The target is a hemophore-related protein from Nocardia pseudobrasiliensis.

Target sequence: MISMRARFTRTVLTLGGLAAATTVLVSGTAAADSVDVMDAVFNADCNYNQVDLAMQGDPVAAVLRDQLPQEKKDELKAIMDTPLSDRQEKINAHRQQIEEKVRTDPEAAALINDPKMDQVREMFGRVAQNCAAQPK

Starting minibinder sequence: DKIEEIIKIISIIILALYPFFEFLDFWSEDKNEDKGGKKKKSRELFRKIIDKLIADVAKELLNN

Computed backbone of the complex, before any changes:
């Protein structure tokens, strides 16, 4: 009895609620954080020094930072020191590549949509939120 | 409880390395780099990080 009502509610919300939510989400989710795990960081209006300081201030991201070889830190610096407006084309292209991979590869979809990956998104989300407070 | 927190953090870091290295490699692809050589180098660096993290966890277990 309850599962039939819940299924009706979910179906109606999907059709009607998605239309309204999609309008708001399209306006508010241009930096889509659910598909491309890295979108939050690379869409942040921060340079490398700000991101590096934000990582050092986060208990989890500090461990990641400490594990990165200098080569990977240099690659991150090249991205983050590129002005945000100049990053957008590659960020969007990467998101489209990940979206296509999720549509066509069930293993990629399982990884990207795994609840454990949400902890990774939360870590990078904290870094992206906190880097704006750091000196340039 | 301390060991559990360390394992949780290491699990997040291991899982984060995949999208992080993949994006960095994607960003570099347009710079006339050897894609096969670059991906092999990234896998070797990834493996070294994983081995180090496993050794660090084992060290914590022994010190506990």
């Amino acid at each position: 009895m309850i599962s039939m009502r819940a299924r009706f509610t979910r179906t109606v919300l999907t059709l009607g609620g998605l239309a309204a939510a999609t309008t708001v989400l399209v306006s508010g989710t241009a930096a889509a954080d659910s598909v491309d795990v890295m979108d939050a960081v690379f869409n942040a209006d921060c340079n490398y020094n700000q991101v590096d300081l934000a990582m050092q201030g986060d208990p989890v991201a500090a461990v990641l930072r400490d594990q990165l070889p200098q080569e990977k830190k240099d690659e991150l610096k090249a991205i983050m020191d590129t002005p945000l407006s100049d990053r957008q084309e590659k960020i969007n292209a990467h998101r489209q590549q990940i979206e296509e991979k999720v549509r066509t590869d069930p293993e990629a979809a399982a990884l990207i949509n795994d609840p454990k990956m949400d902890q990774v998104r939360e870590m990078f989300g904290r870094v992206a939120q906190n880097c704006a407070a750091q000196p340039k | 409880d301390k060991i559990e927190e360390i394992i949780k953090i290491i699990s997040i870091i291991i899982l984060a390395l995949y999208p992080f290295f993949e994006f960095l490699d994607f960003w570099s692809e347009d710079k006339n780099e050897d894609k096969g050589g670059k991906k092999k180098k990234s896998r070797e660096l990834f493996r070294k990080i994983i081995d180090k993290l496993i050794a660090d966890v084992a060290k914590e277990l022994l010190n506990n």

All structures here are models, and the effects on binding are estimates that no experiment has tested.

## Step 1: L17Y and I49P

Predicted affinity for the L17Y/I49P variant falls far below that of the template, the best design so far. The binder's L17 and I49 originally rest against target L64 and Q67, but the variant has no reliable placement. Proline may disrupt the binder's second helix, or tyrosine may crowd L64.

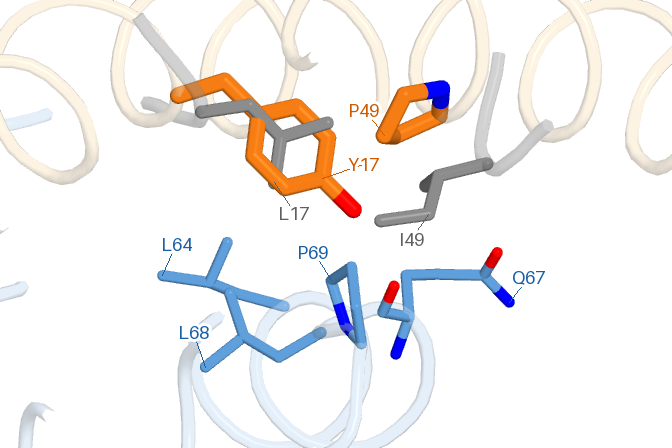
L17Y and I49P near target L64 and Q67, with old side chains gray, new ones orange and target residues blue. Here and below, any dashes link polar atoms that lie close in one sampled model; the text counts only contacts that most of the models share.

## Step 2: A16M and F26Y

The A16M and F26Y substitutions greatly reduce predicted affinity, leaving the binding mode uncertain. In the template, A16 sits against target V120 and F124, where methionine may not fit. F26 lies along target K90, A93, H94 and Q97, so its added hydroxyl could also contribute.

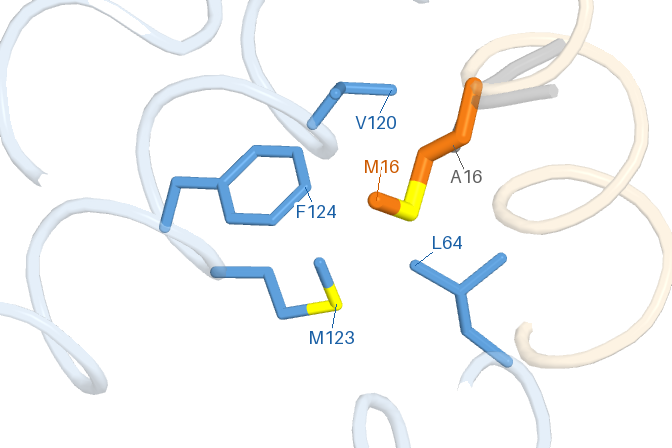
A16M near target V120 and F124.

## Step 3: K52L

For K52L, computed binding is about level with the template, which is kept. Leucine gives up lysine's hydrogen bond to target Q67 and only grazes that residue, while binder F21 picks up target L68. The hydrogen bond appears dispensable.

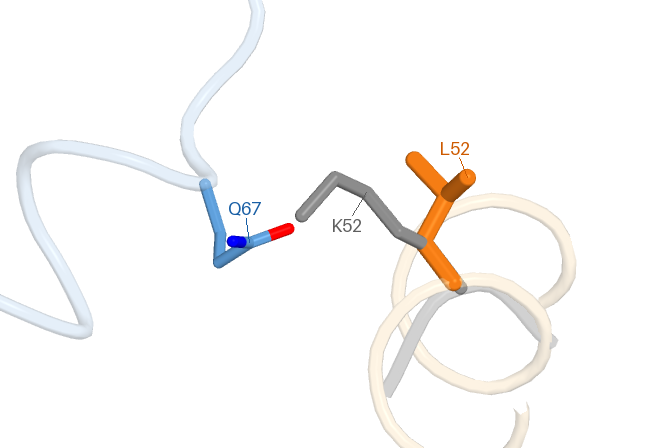
K52L beside target Q67.

## Step 4: L24Y and W27I

When L24Y and W27I are introduced, the predicted complex is much weaker and its arrangement unclear. The template's L24 leans on target K72 and E75, while W27 spans target I79, T82, R87 and K90. Isoleucine probably cannot cover that surface, though the bulkier tyrosine may also interfere.

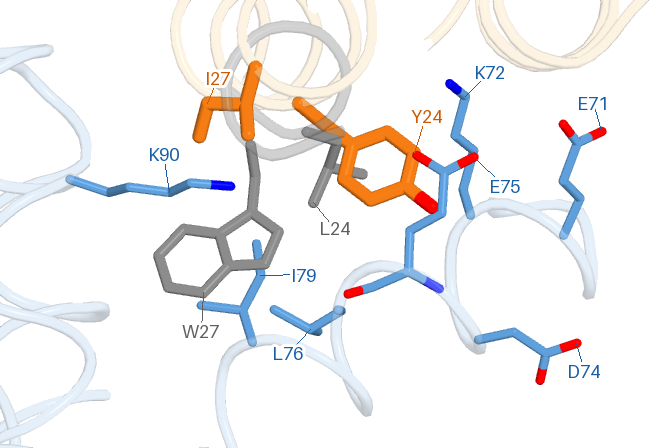
L24Y and W27I, overlaid on the template's pose near target K72, E75, I79 and K90.

## Step 5: F23Q and L24D

Modeled engagement by the F23Q/L24D variant wanes sharply, and no dependable complex emerges. The binder's F23 normally fills a largely hydrophobic pocket of target M38, F42, I79, I91 and H94. Polar glutamine likely suits it poorly, and aspartate at 24 would bring negative charge near target E75.

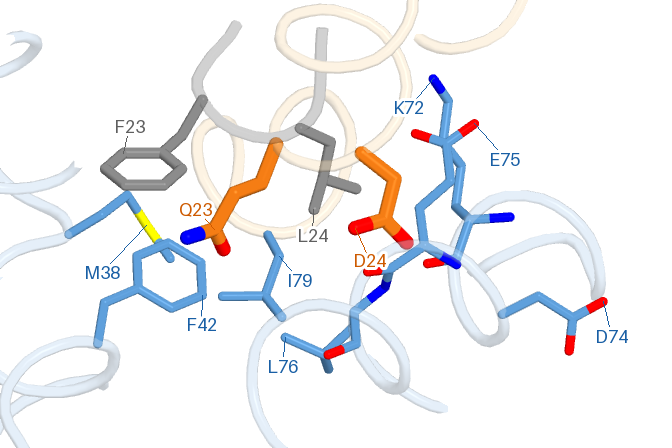
F23Q and L24D, overlaid on the template's pose near target M38, F42 and E75.

## Step 6: F23V

Carrying F23V, the binder is predicted to be far weaker than the template, with no settled position on the target. This single mutation isolates the importance of F23. Valine is hydrophobic too, but presumably too short to fill the pocket.

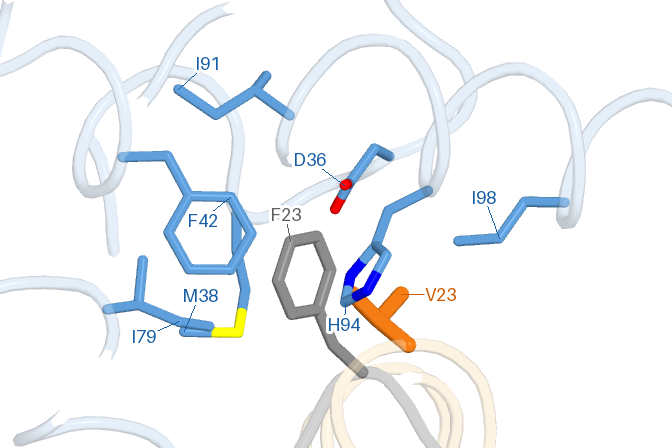
F23V among target M38, F42, I79, I91 and H94.

## Step 7: F20L

Predicted affinity for the F20L variant goes up, and it becomes the template. Leucine keeps phenylalanine's contacts with target M38 and L68 but releases L76, while binder F21 gains target L68. A smaller, more flexible side chain may settle more comfortably into this hydrophobic patch.

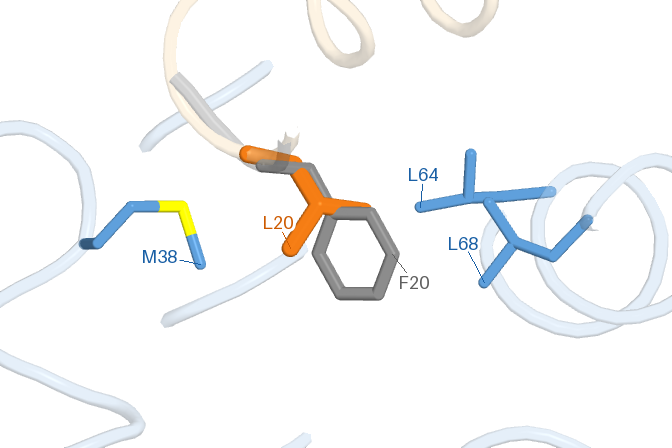
F20L near target M38, L64 and L68.

## Step 8: F23H and L24R

The F23H and L24R substitutions cut predicted affinity severely, and the model cannot place the binder with confidence. Histidine offers the F23 pocket a smaller, more polar ring. Arginine replaces a leucine now touching target K72, E75 and L76, and may be repelled by K72.

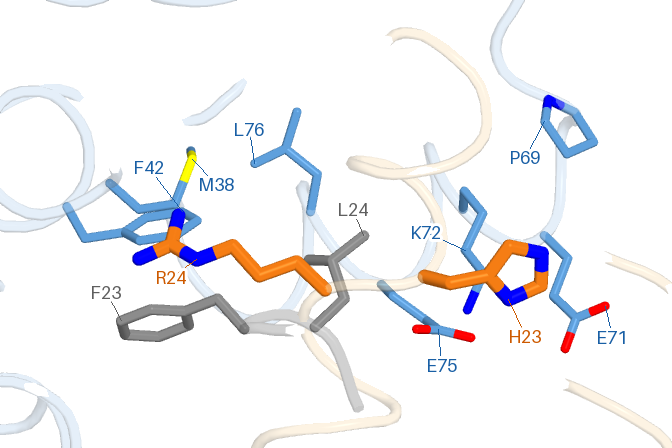
F23H and L24R, overlaid on the template's pose near target M38, F42, K72 and E75.

## Step 9: D25I and S42Y

For D25I with S42Y, computed binding shows a loss relative to the template. Binder D25 forms a salt bridge with target K72, and S42 hydrogen-bonds to the same lysine. Neither replacement holds a lasting contact. Losing these polar partners plausibly outweighs removing D25's repulsion with target E75.

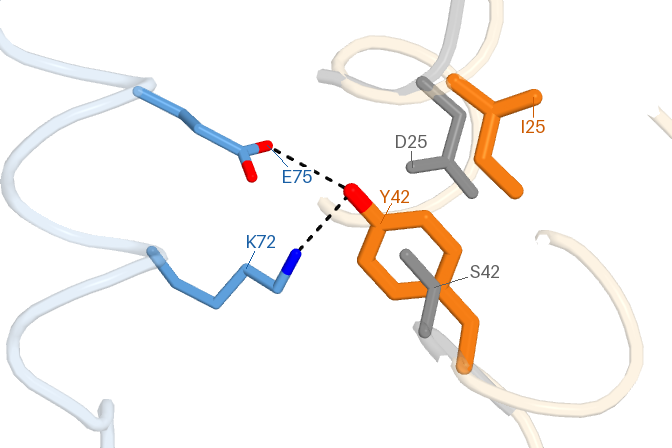
D25I and S42Y near target K72 and E75.

## Step 10: L20V and L61N

When L20V and L61N are introduced, the modeled complex is weaker. Valine keeps target M38 but trades L68 for F124, and binder P19, F21 and F23 lose contacts with target M38 or L68. Valine may be too short, although position 61, which stays off the target, could affect the binder's fold.

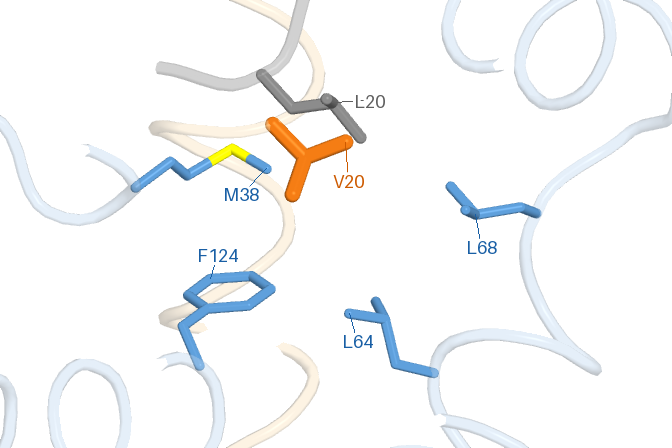
L20V near target M38, L68 and F124.

## Step 11: S42Y and I49Y

Predicted engagement by the S42Y/I49Y variant drops steeply. S42's hydrogen bond to target K72 disappears, as does I49's contact, now with target P69, and neither tyrosine finds a steady partner. Binder K38 also loses its salt bridge to target E75, suggesting that the second helix's hold loosens.

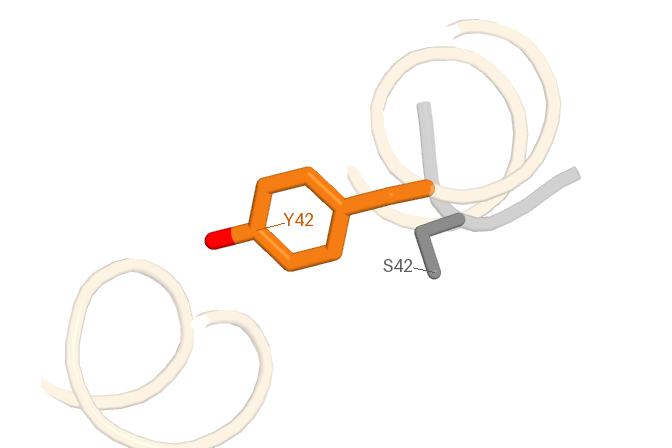
S42Y, with no target residue close enough to draw.

## Step 12: L15Y and K52Y

Carrying L15Y and K52Y, the binder is expected to be weaker than the template. Y15 keeps leucine's contacts with target K116 and M117, adds L111 and hydrogen-bonds to D114. Y52 rests on target Q67, which lysine by now only brushes. These added contacts do not explain the loss.

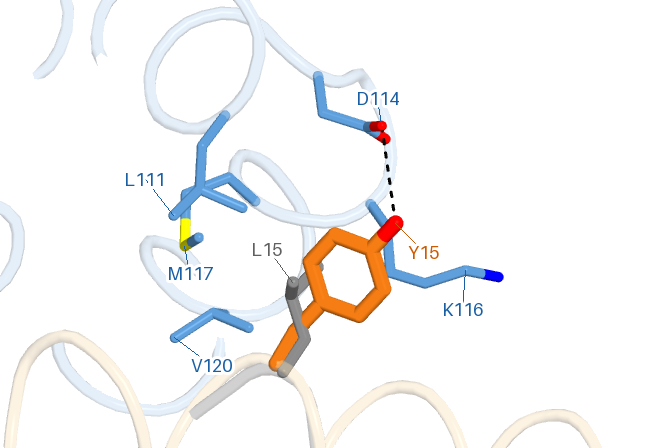
L15Y near target L111, D114, K116 and M117.

## Step 13: E22Y and L53Q

Predicted affinity for the E22Y/L53Q variant goes down steeply, with no trustworthy binding mode. The template's E22 hydrogen-bonds to target H94, and L53 lies against target Q67. Tyrosine may disturb the former pairing, or glutamine may weaken the second helix's hydrophobic packing.

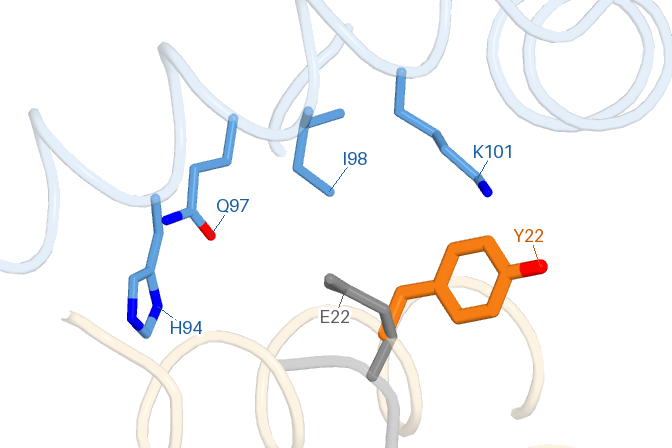
E22Y near target H94 and Q97.

## Step 14: P19Q and F21Y

The P19Q and F21Y substitutions reduce predicted affinity. Position 19 keeps target V37 but swaps M38 for M117, while position 21 keeps target K72 and loses L68. Contacts also reshuffle earlier in the first helix, so these more polar side chains may shift how it sits.

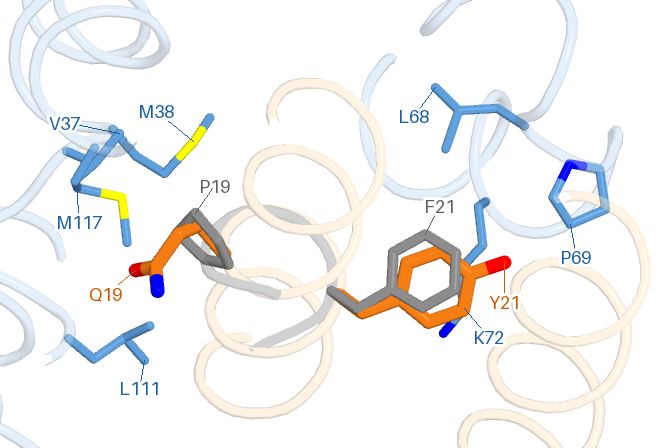
P19Q and F21Y near target V37, M38, L68 and K72.

## Step 15: G37K and K52R

For G37K with K52R, computed binding shows a gain, making this the template. Where lysine makes only glancing contact, R52 hydrogen-bonds to both the side chain and backbone of target Q67. Position 37 stays off the target, but lysine favors helices more than glycine does, so either mutation could help.

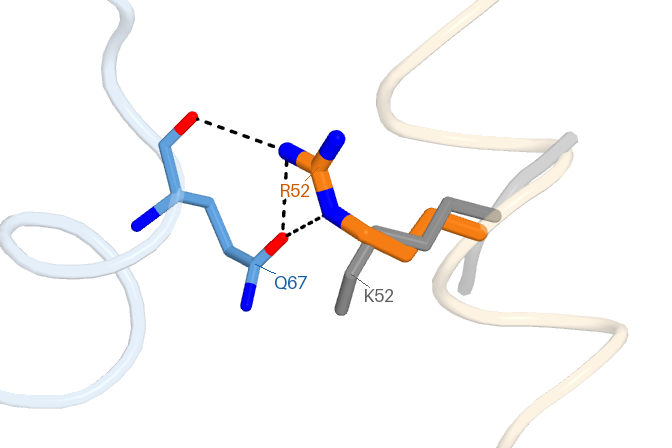
K52R beside target Q67.

## Step 16: K41R and L45Q

When K41R and L45Q are introduced, the predicted complex is tighter, and both are carried forward. R41 preserves lysine's salt bridge to target E71. Q45 keeps leucine's contact with target P69, drops K72 and adds a hydrogen bond to E71. Polar partners seem to suit this charged patch, though neither mutation is tested alone.

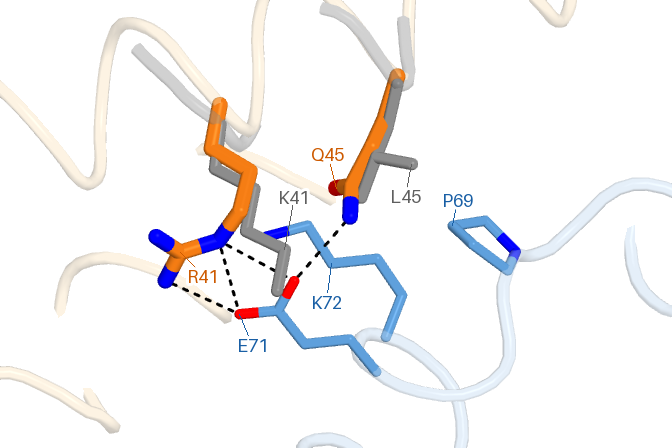
K41R and L45Q near target P69, E71 and K72.

## Step 17: D56R

Modeled engagement by the D56R variant is essentially unchanged, so the template stays. Neither aspartate nor arginine contacts the target consistently, which probably explains why reversing the charge matters little.

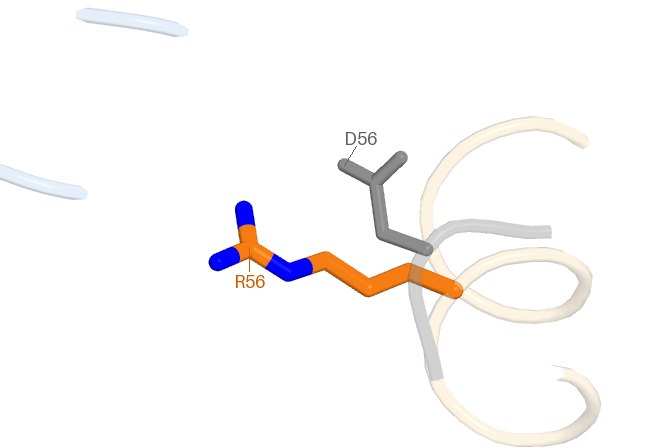
D56R, with no target residue close enough to draw.

## Step 18: A16I and F23L

Carrying A16I and F23L, the binder is predicted to be much weaker, and its placement is uncertain. Isoleucine may crowd target V120 and F124, as suspected for methionine in step 2. Leucine lacks the broad ring that fills the F23 pocket.

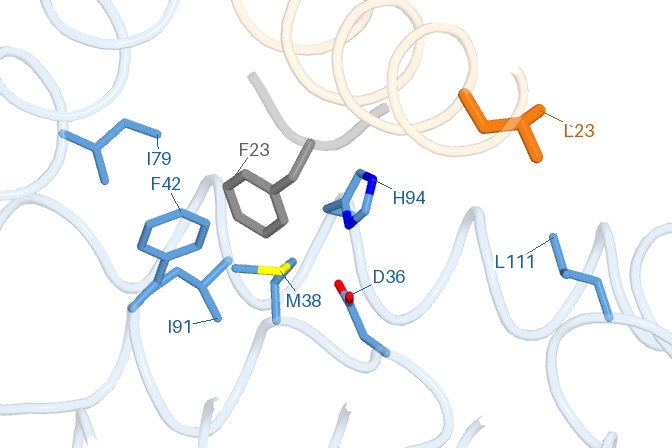
F23L, overlaid on the template's pose near target M38, F42, I79 and I91.

## Step 19: E22K and F23W

Predicted affinity for the E22K/F23W variant goes down. Tryptophan still occupies the pocket and adds hydrogen bonds to target D36 and H94, but lysine forfeits glutamate's hydrogen bonds to target H94 and Q97. Binder L15, P19 and F21 also lose contacts. Either the charge reversal or the larger ring could be responsible.

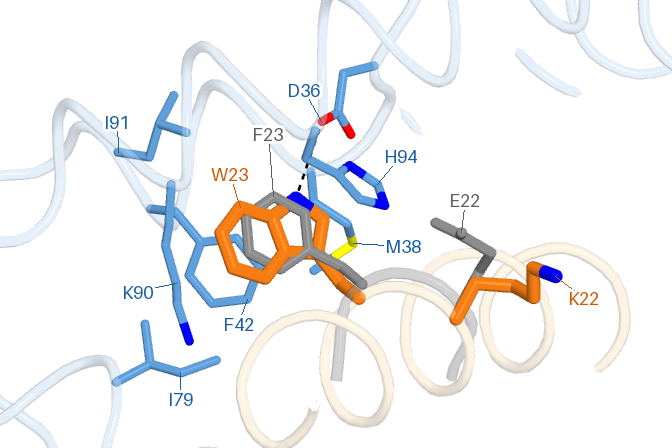
E22K and F23W near target D36, F42 and H94.

## The final design

The best design comes from step 16 and carries F20L, G37K, K41R, L45Q and K52R. Its interface is modeled with confidence, and its predicted binding is far better than at the start.

Final sequence: DKIEEIIKIISIIILALYPLFEFLDFWSEDKNEDKGKKKKRSREQFRKIIDRLIADVAKELLNN

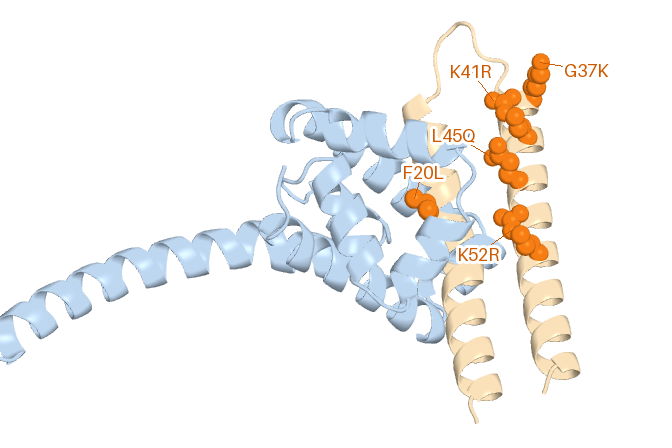
The final complex, with the target pale blue, the binder pale orange and changed side chains as orange spheres.

## What the target wants

The predictions favor a closely fitted hydrophobic face on the binder's first helix. F23 is the clearest anchor, with every variant that replaces it faring worse. At 20, leucine beats phenylalanine beside target M38 and L68. Paired mutations more tentatively support a small A16 against target V120 and F124, leucine at 24 and a broad W27 over target I79 and K90. Binder I9, I12 and I13 extend this face but are never varied.

Around that core, the models favor polar partners: binder E22 for target H94 and Q97, D25 and S42 for target K72, R41 and Q45 for target E71, and R52 for target Q67. They argue against shrinking F23, making the core polar, stripping K72 of its partners, or adding bulk merely to gain contacts.